# Reading a nanobody interface on a β-helix domain, from Y32W to W103G

The site on this target asks a binder to do two jobs at once. One part is a greasy patch on β-strands, which rewards side chains that can cover it and shut out water. Beside it runs a loop with exposed polar groups and charges of both signs, where a buried group without a partner is costly and a misplaced charge can repel. A binder's loop has to cross from one surface to the other.

The target is a double-stranded beta-helix domain from Corynebacterium, a fold in which β-strands wrap into a small barrel. The binder is a nanobody, numbered here sequentially along its chain rather than by an antibody scheme. Every structure and every change in binding described below was computed, not measured at the bench.

Target sequence: MTERSTAQHTFIPDLTSPKDVEGGRAVPQVKVEANVDGARVVRIAFQPGDVFADHKAPKPILVMGQLGRIEFTVWPGSEAEGTPEIVELTPGTAIHVPAHQLHALRSLGDAPAAATLILLTGE

Starting nanobody: QVQLAETGGGLVQPGGARTLSCAASESISSSYKIGWYRQAPGKPRELVAEIKKDGSLKYGDSLKGRFTISRDNAANTVNLQMNNLAPEDTALYYCNAMLPLHGLYVNYWGQGTQVTVSS

In silico complex, binder last:
């Protein structure tokens, strides 16, 4: 019996480290921290003023605040049209975004910020 | 990080033509969409032309027939041929691409290239 009942766990040691202050453009660091069953775990790390430009995914996502304050903007459809909804992500908050729905993130305040994006790939 | 660099702007006479080119620092062959926008002073940014993932083309409402967008995957560029230019085409023209990043499609913008139509 070679089913996945004996699958090894995956430890993800760092979801909160800030972006290297020596980084280039005013964009966050976006790094894949793990590919696991049905999920891709992505760390998004900001210095003050960094913007993760509007984007969308072919699969649903779950975005969790990890450090600091992040403005999360979500449009009603797949384009930057219509009135967006804006929420603030902080540690202990999350937002689910359906596939193809356009969204963006930007750091707020004068401190570093971080979010975890889980892309629900469905293996 | 993806960089988009526009070239081909400048001063042109009314009725003239100009080709804008946008070079990307990463492959554009997997783009969700790629194209051109423009913004005249005091006006909102507007779509000029785009190539969607399925290869279909979209043009701004008043621009069809005068402007032609094309993609050169070997040169990794997207080009905008503009014909019969008029003063109302004066604007800052931006390259835009929605490209993959770790399973996301992210919008990238160039710094823009100025096209000025004057006699």
């Amino acid at each position: 019996m070679t089913e996945r009942s004996t699958a090894q766990h995956t430890f993800i040691p760092d979801l909160t480290s800030p972006k290297d202050v020596e980084g280039g453009r005013a964009v966050p660091q976006v790094k894949v921290e793990a590919n696991v069953d049905g999920a891709r775990v992505v760390r998004i790390a900001f210095q003050p003023g960094d913007v993760f430009a509007d984007h969308k995914a072919p699969k649903p996502i779950l975005v969790m605040g990890q450090l600091g304050r992040i403005e999360f903007t979500v449009w009603p459809g797949s384009e930057a049209e219509g009135t967006p909804e804006i929420v603030e992500l902080t540690p202990g908050t999350a937002i689910h975004v359906p596939a193809h729905q356009l969204h963006a993130l930007r750091s707020l305040g004068d401190a570093p910020a971080a979010a975890t994006l889980i892309l629900l790939t469905g293996e | 990080q993806v960089q988009l660099a526009e070239t081909g702007g400048g001063l042109v006479q009314p009725g003239g033509a100009r080709t804008l080119s946008c070079a990307a620092s990463e492959s554009i062959s997997s783009s969700y969409k790629i194209g051109w926008y423009r913004q005249a002073p005091g006006k909102p940014r507007e779509l000029v032309a785009e190539i969607k993932k399925d290869g279909s083309l979209k043009y701004g409402d008043s621009l069809k027939g005068r402007f032609t967008i094309s993609r050169d995957n070997a040169a990794n560029t997207v080009n905008l041929q503009m014909n019969n230019l008029a003063p109302e085409d004066t604007a800052l023209y931006y390259c835009n691409a929605m490209l993959p990043l770790h399973g996301l499609y992210v919008n990238y913008w160039g710094q823009g290239t100025q096209v000025t139509v004057s006699s």

On the target, V30, V32, V42, L117 and L119 supply the greasy strand surface, with R40 among them. The loop from F52 to P58 contributes an aromatic ring, the acid D54 and the base K56, and a second loop carries E79 and E81. The starting nanobody reaches these mostly through CDR3. Its L101, H102 and L104 meet the strand side, while Y105, V106 and N107 run along the F52 to P58 loop. From CDR1, K33 forms a salt bridge with target E79 and Y32 hydrogen-bonds to K56.

## Y32W and H102W

The first mutant carries Y32W in CDR1 and H102W in CDR3, and it is a poorer predicted binder than the starting design, which remains the running best. Y32 had hydrogen-bonded to target K56 and lain against it; W32 makes no lasting contact. H102 had touched V30 and V32, with hydrogen bonds to the backbone of V30 and, from its own backbone, to R40. W102 rests on V30 and F52 instead, and the whole pose moves. Tryptophan cannot replace all the polar contacts of the residues it displaces, which may be part of the cost, though the two mutations can't be separated.

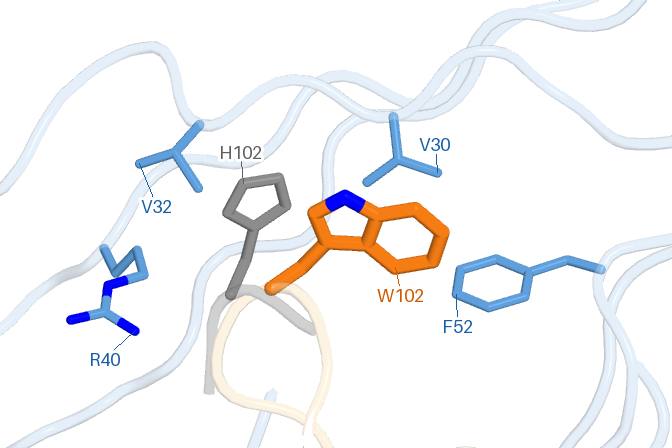
H102W in close-up, with the old side chain in gray, the new one in orange and target residues V30, V32, R40 and F52 in blue. In every panel, a dashed line is a polar contact in that particular model; the discussion ignores those that don't recur across predictions.

## V106Q

This mutant changes one CDR3 residue, V106Q, and is predicted to diminish binding severely; the running best is still the starting design. V106 sits against target F52 and H55, a small greasy side chain beside two rings. For Q106 the model gives no placement that can be trusted, so there are no new contacts to read and the size of the loss goes unexplained.

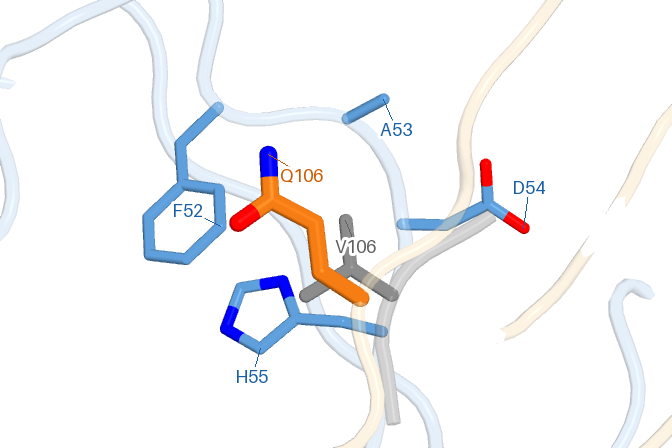
V106Q in close-up, beside target residues F52, A53, D54 and H55.

## H102Y and N107H

Here H102Y and N107H come together, and the mutant ranks far lower than the running best, which is kept. H102 serves the strand side through V30, V32 and R40. N107 works at the loop, pairing backbone to backbone with target D54 and also hydrogen-bonding to it. Neither new residue has a dependable modelled position. The contacts therefore don't show which mutation does the harm, or how.

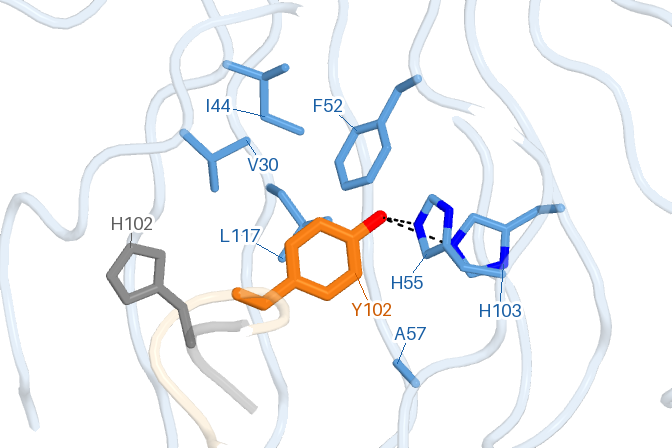
H102Y in close-up, with target residues including V30, F52, H55, A57 and L117.

## V106W

V106W returns to the position facing F52 and H55, this time with a large aromatic side chain. It is expected to be a much weaker binder, and the starting design stays in place. The prediction again settles on no reliable pose. Tryptophan is far bulkier than valine, so crowding is possible, but without a pose that is only a guess.

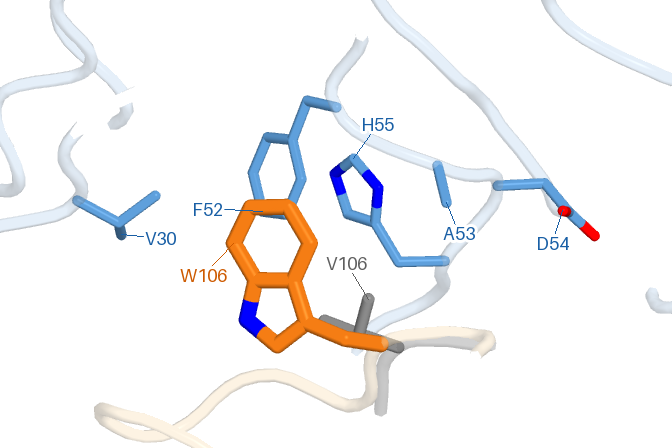
V106W laid onto the earlier design's pose, near target residues V30, F52, A53, D54 and H55.

## Y105Q and V106Q

This mutant pairs Y105Q with V106Q, and it is predicted to be advantageous, so it becomes the running best. Q105 keeps the backbone pairing with target K56 that Y105 had, and it lies against K56 and P58. Q106 still touches F52 and H55, and its side chain adds hydrogen bonds to H55 and to the backbone of A53. Elsewhere, W109 gains a hydrogen bond to D54, while Y32 loses its packing on K56. The new polar contacts plausibly help. Yet V106Q alone fared very badly, so its effect depends on what sits at 105, and the contacts don't reveal why.

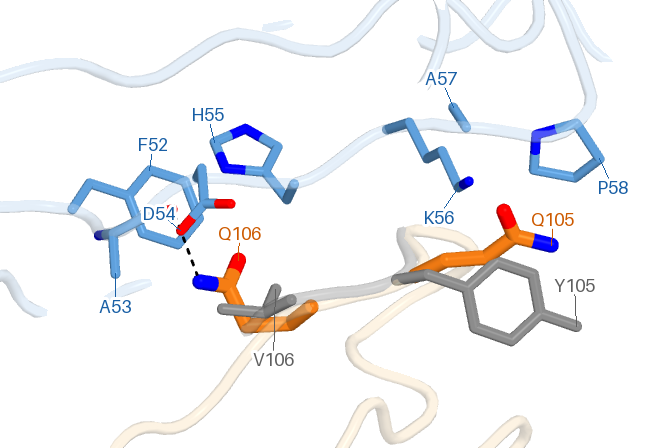
Y105Q and V106Q in close-up, along target residues F52 to P58.

## G103W

With both glutamines in place, G103W puts the largest side chain where there was none, and the mutant is a better predicted binder. It is the new running best. G103 made only glancing contact with target R40, A57, P58 and L119. W103 spreads over V32, R40, V42 and L119, on the greasy strand surface. There is a price nearby, since H102 gives up its hydrogen bond to the backbone of V30 and its contact with V32. The broad cover over the strands probably outweighs that.

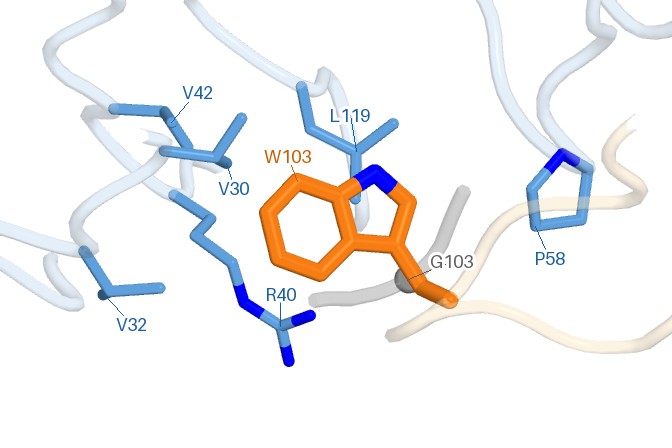
G103W in close-up, over target residues V30, V32, R40, V42, P58 and L119.

## Q106Y

Q106Y is predicted to be tolerated, ranking about level with the running best, which is left unchanged. Q106 hydrogen-bonds to the backbone of target A53 and D54 and lies against H55. Y106 keeps a hydrogen bond to the backbone of A53 and packs against F52, A53 and H55. Tyrosine seems to trade some polar contact for aromatic contact, with little net change.

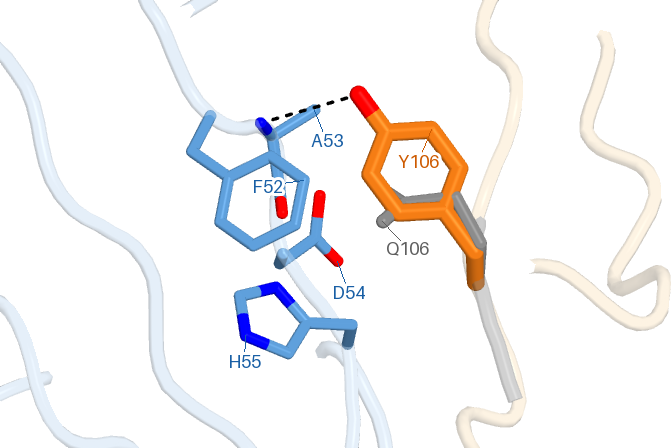
Q106Y in close-up, beside target residues F52, A53, D54 and H55.

## Q105D and N107K

This mutant brings in two charges, Q105D and N107K, and is predicted to be highly damaging; it is not carried forward. Q105 pairs with target K56 through its backbone and packs on it, and N107 holds D54. Simple charge matching would put an acid near K56 and a base near D54, which sounds favorable. The model nonetheless finds no trustworthy pose, and the contacts offer no explanation.

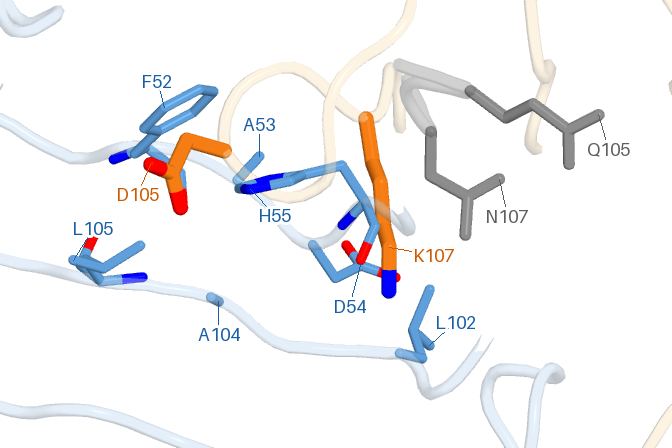
Q105D and N107K laid onto the earlier design's pose, near target residues including F52, D54, H55 and L102.

## W103L with N107R

W103L and N107R are made together, and the mutant ranks far below the running best, which stands. W103 covers V32, R40, V42 and L119 on the target, and N107 is bonded to D54. With no reliable placement for either L103 or R107, this mutant alone can't say which change matters more.

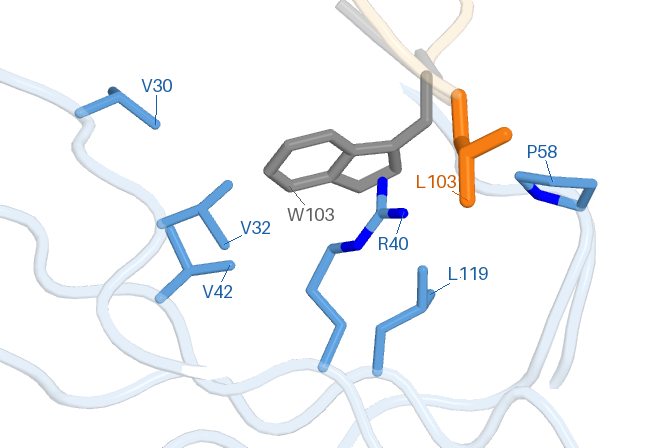
W103L in close-up, over target residues V30, V32, R40, V42, P58 and L119.

## Q105K and Q106L

Joining Q105K to Q106L gives a mutant expected to be a far weaker binder, and the running best does not change. K105 would bring a positive charge towards target K56, also positive, while L106 cannot make the side-chain hydrogen bonds that Q106 makes to the backbone of A53 and D54. Either could contribute, but the pose is too uncertain to confirm it or to divide the blame.

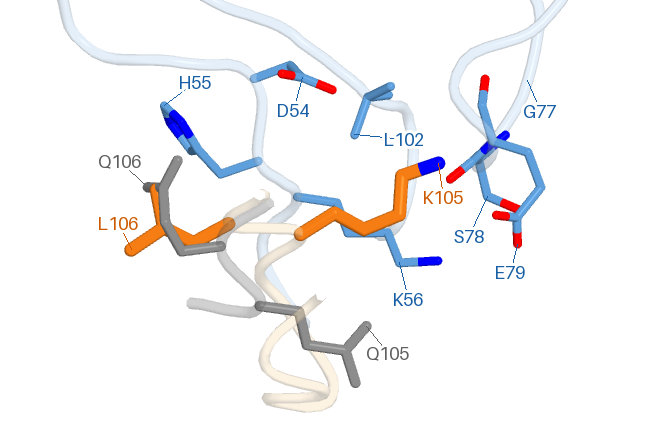
Q105K and Q106L laid onto the earlier design's pose, near target residues including D54, H55, K56 and E79.

## W103L alone

W103L now stands by itself and is predicted to diminish binding, plainly but less drastically than when N107R came with it. The running best keeps W103. L103 only grazes target R40, P58 and L119, and the contacts with V32 and V42 are gone. Leucine is greasy too, so the likely shortfall is size. The comparison also suggests that N107R adds harm of its own.

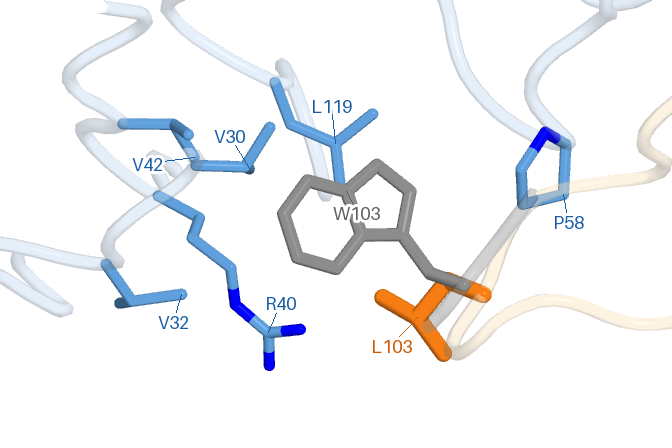
W103L as a single mutation in close-up, over target residues V30, V32, R40, V42, P58 and L119.

## L101Y and Q105A

L101Y and Q105A together are predicted to boost binding, and this mutant takes over as the running best. L101 had made only slight contact with target F52, whereas Y101 packs against it. A105 keeps both the backbone pairing with K56 and the packing on it, despite its much shorter side chain. The gain at F52 is the likelier source of the improvement, since little changes at 105, but the pair was not split.

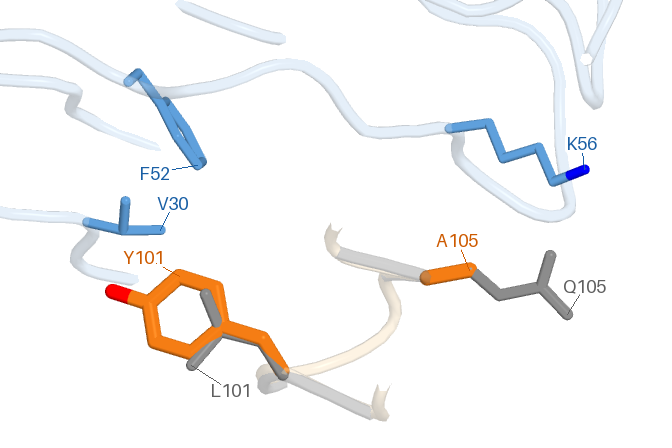
L101Y and Q105A in close-up, near target residues V30, F52 and K56.

## Y101F

Y101F removes a single hydroxyl, and the mutant ranks about the same as the running best, which is retained. F101 packs on target F52 just as Y101 does. The aromatic ring, rather than the hydroxyl, appears to be what counts here.

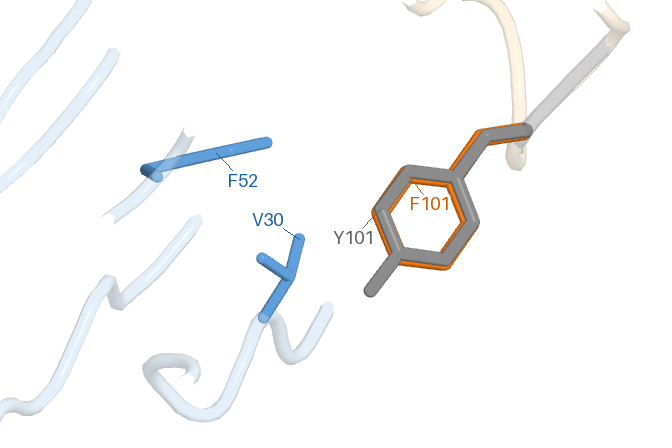
Y101F in close-up, beside target residues V30 and F52.

## Y101N

Y101N replaces the ring with a small polar side chain and is predicted to be severely damaging, so Y101 stays. N101 has no stable contact with the target. The losses spread along the loop: H102 no longer packs on V30, A105 no longer packs on K56, and Q106 loses its hydrogen bond to the backbone of A53. Asparagine probably offers too little greasy surface to hold F52.

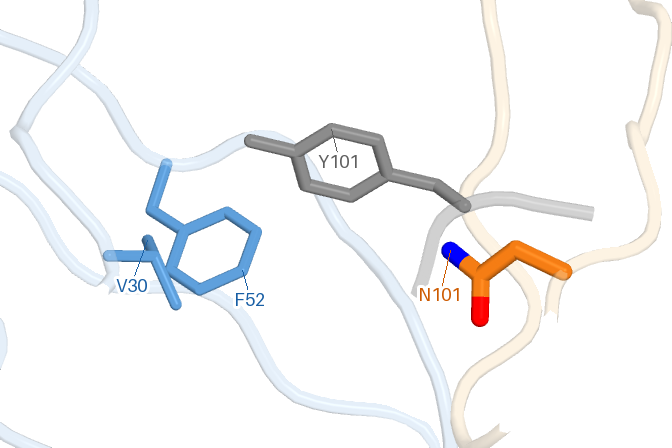
Y101N in close-up, beside target residues V30 and F52.

## Y101L and W103G

Y101L and W103G undo both large aromatics at once, and the mutant is a far poorer predicted binder than the running best, which is kept. L101 still packs on target F52, but G103 merely brushes R40, A57, P58 and L119. The pose shifts, and Y37 and R45 lose their contacts with A80. The lost cover over the strands is a likely factor, though Y101L may contribute.

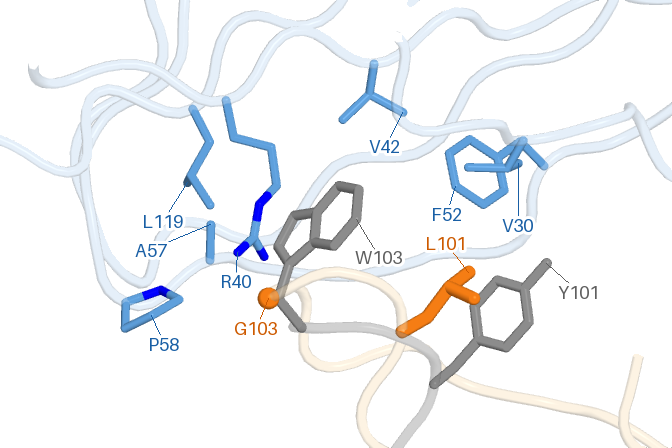
Y101L and W103G in close-up, near target residues V30, R40, V42, F52, A57, P58 and L119.

## The design that stands at the end

The best design is the one reached with L101Y and Q105A. It differs from the starting nanobody by L101Y, G103W, Y105A and V106Q, and it is predicted to bind far better, with a confidently modelled interface.

Final nanobody: QVQLAETGGGLVQPGGARTLSCAASESISSSYKIGWYRQAPGKPRELVAEIKKDGSLKYGDSLKGRFTISRDNAANTVNLQMNNLAPEDTALYYCNAMLPYHWLAQNYWGQGTQVTVSS

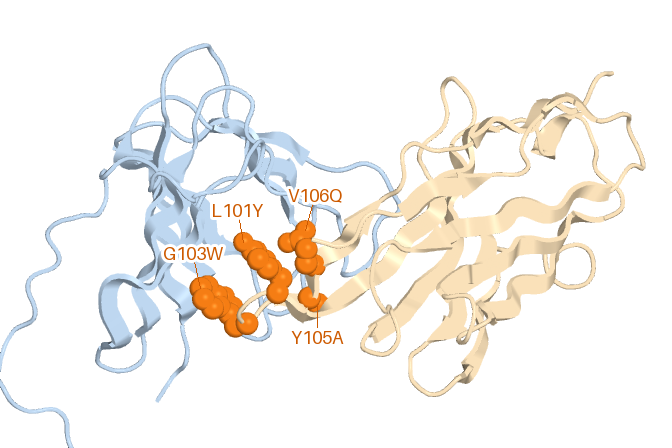
The whole final complex, with the target in pale blue, the nanobody in pale orange and the side chains that differ from the start as orange spheres.

## What this target wants from a binder

The predictions favor a CDR3 that covers the strands with one large aromatic and keeps its polar contacts along the loop. At 103, tryptophan over V32, R40, V42 and L119 is the clearest need, as leucine alone is too small. At 101, an aromatic ring against F52 suits the site, with or without a hydroxyl, and asparagine should be avoided.

Position 105 works mainly through its backbone pairing with K56. Glutamine and alanine both appear in improved designs, while aspartate and lysine appear only in failed pairs. At 106, glutamine or tyrosine serves once 105 and 103 have changed, each hydrogen-bonding to the loop's backbone; in the original setting, glutamine or tryptophan alone does badly.

N107 is best left as it is, bonded to D54. Histidine, lysine and arginine there all came with heavy predicted losses, always beside a second mutation, and the evidence is strongest against arginine. H102 also looks worth keeping, though its replacements were never tested alone. Around these, K33 offers a salt bridge to E79, and W109 a hydrogen bond to D54; neither was varied, so their worth is inferred from contacts only.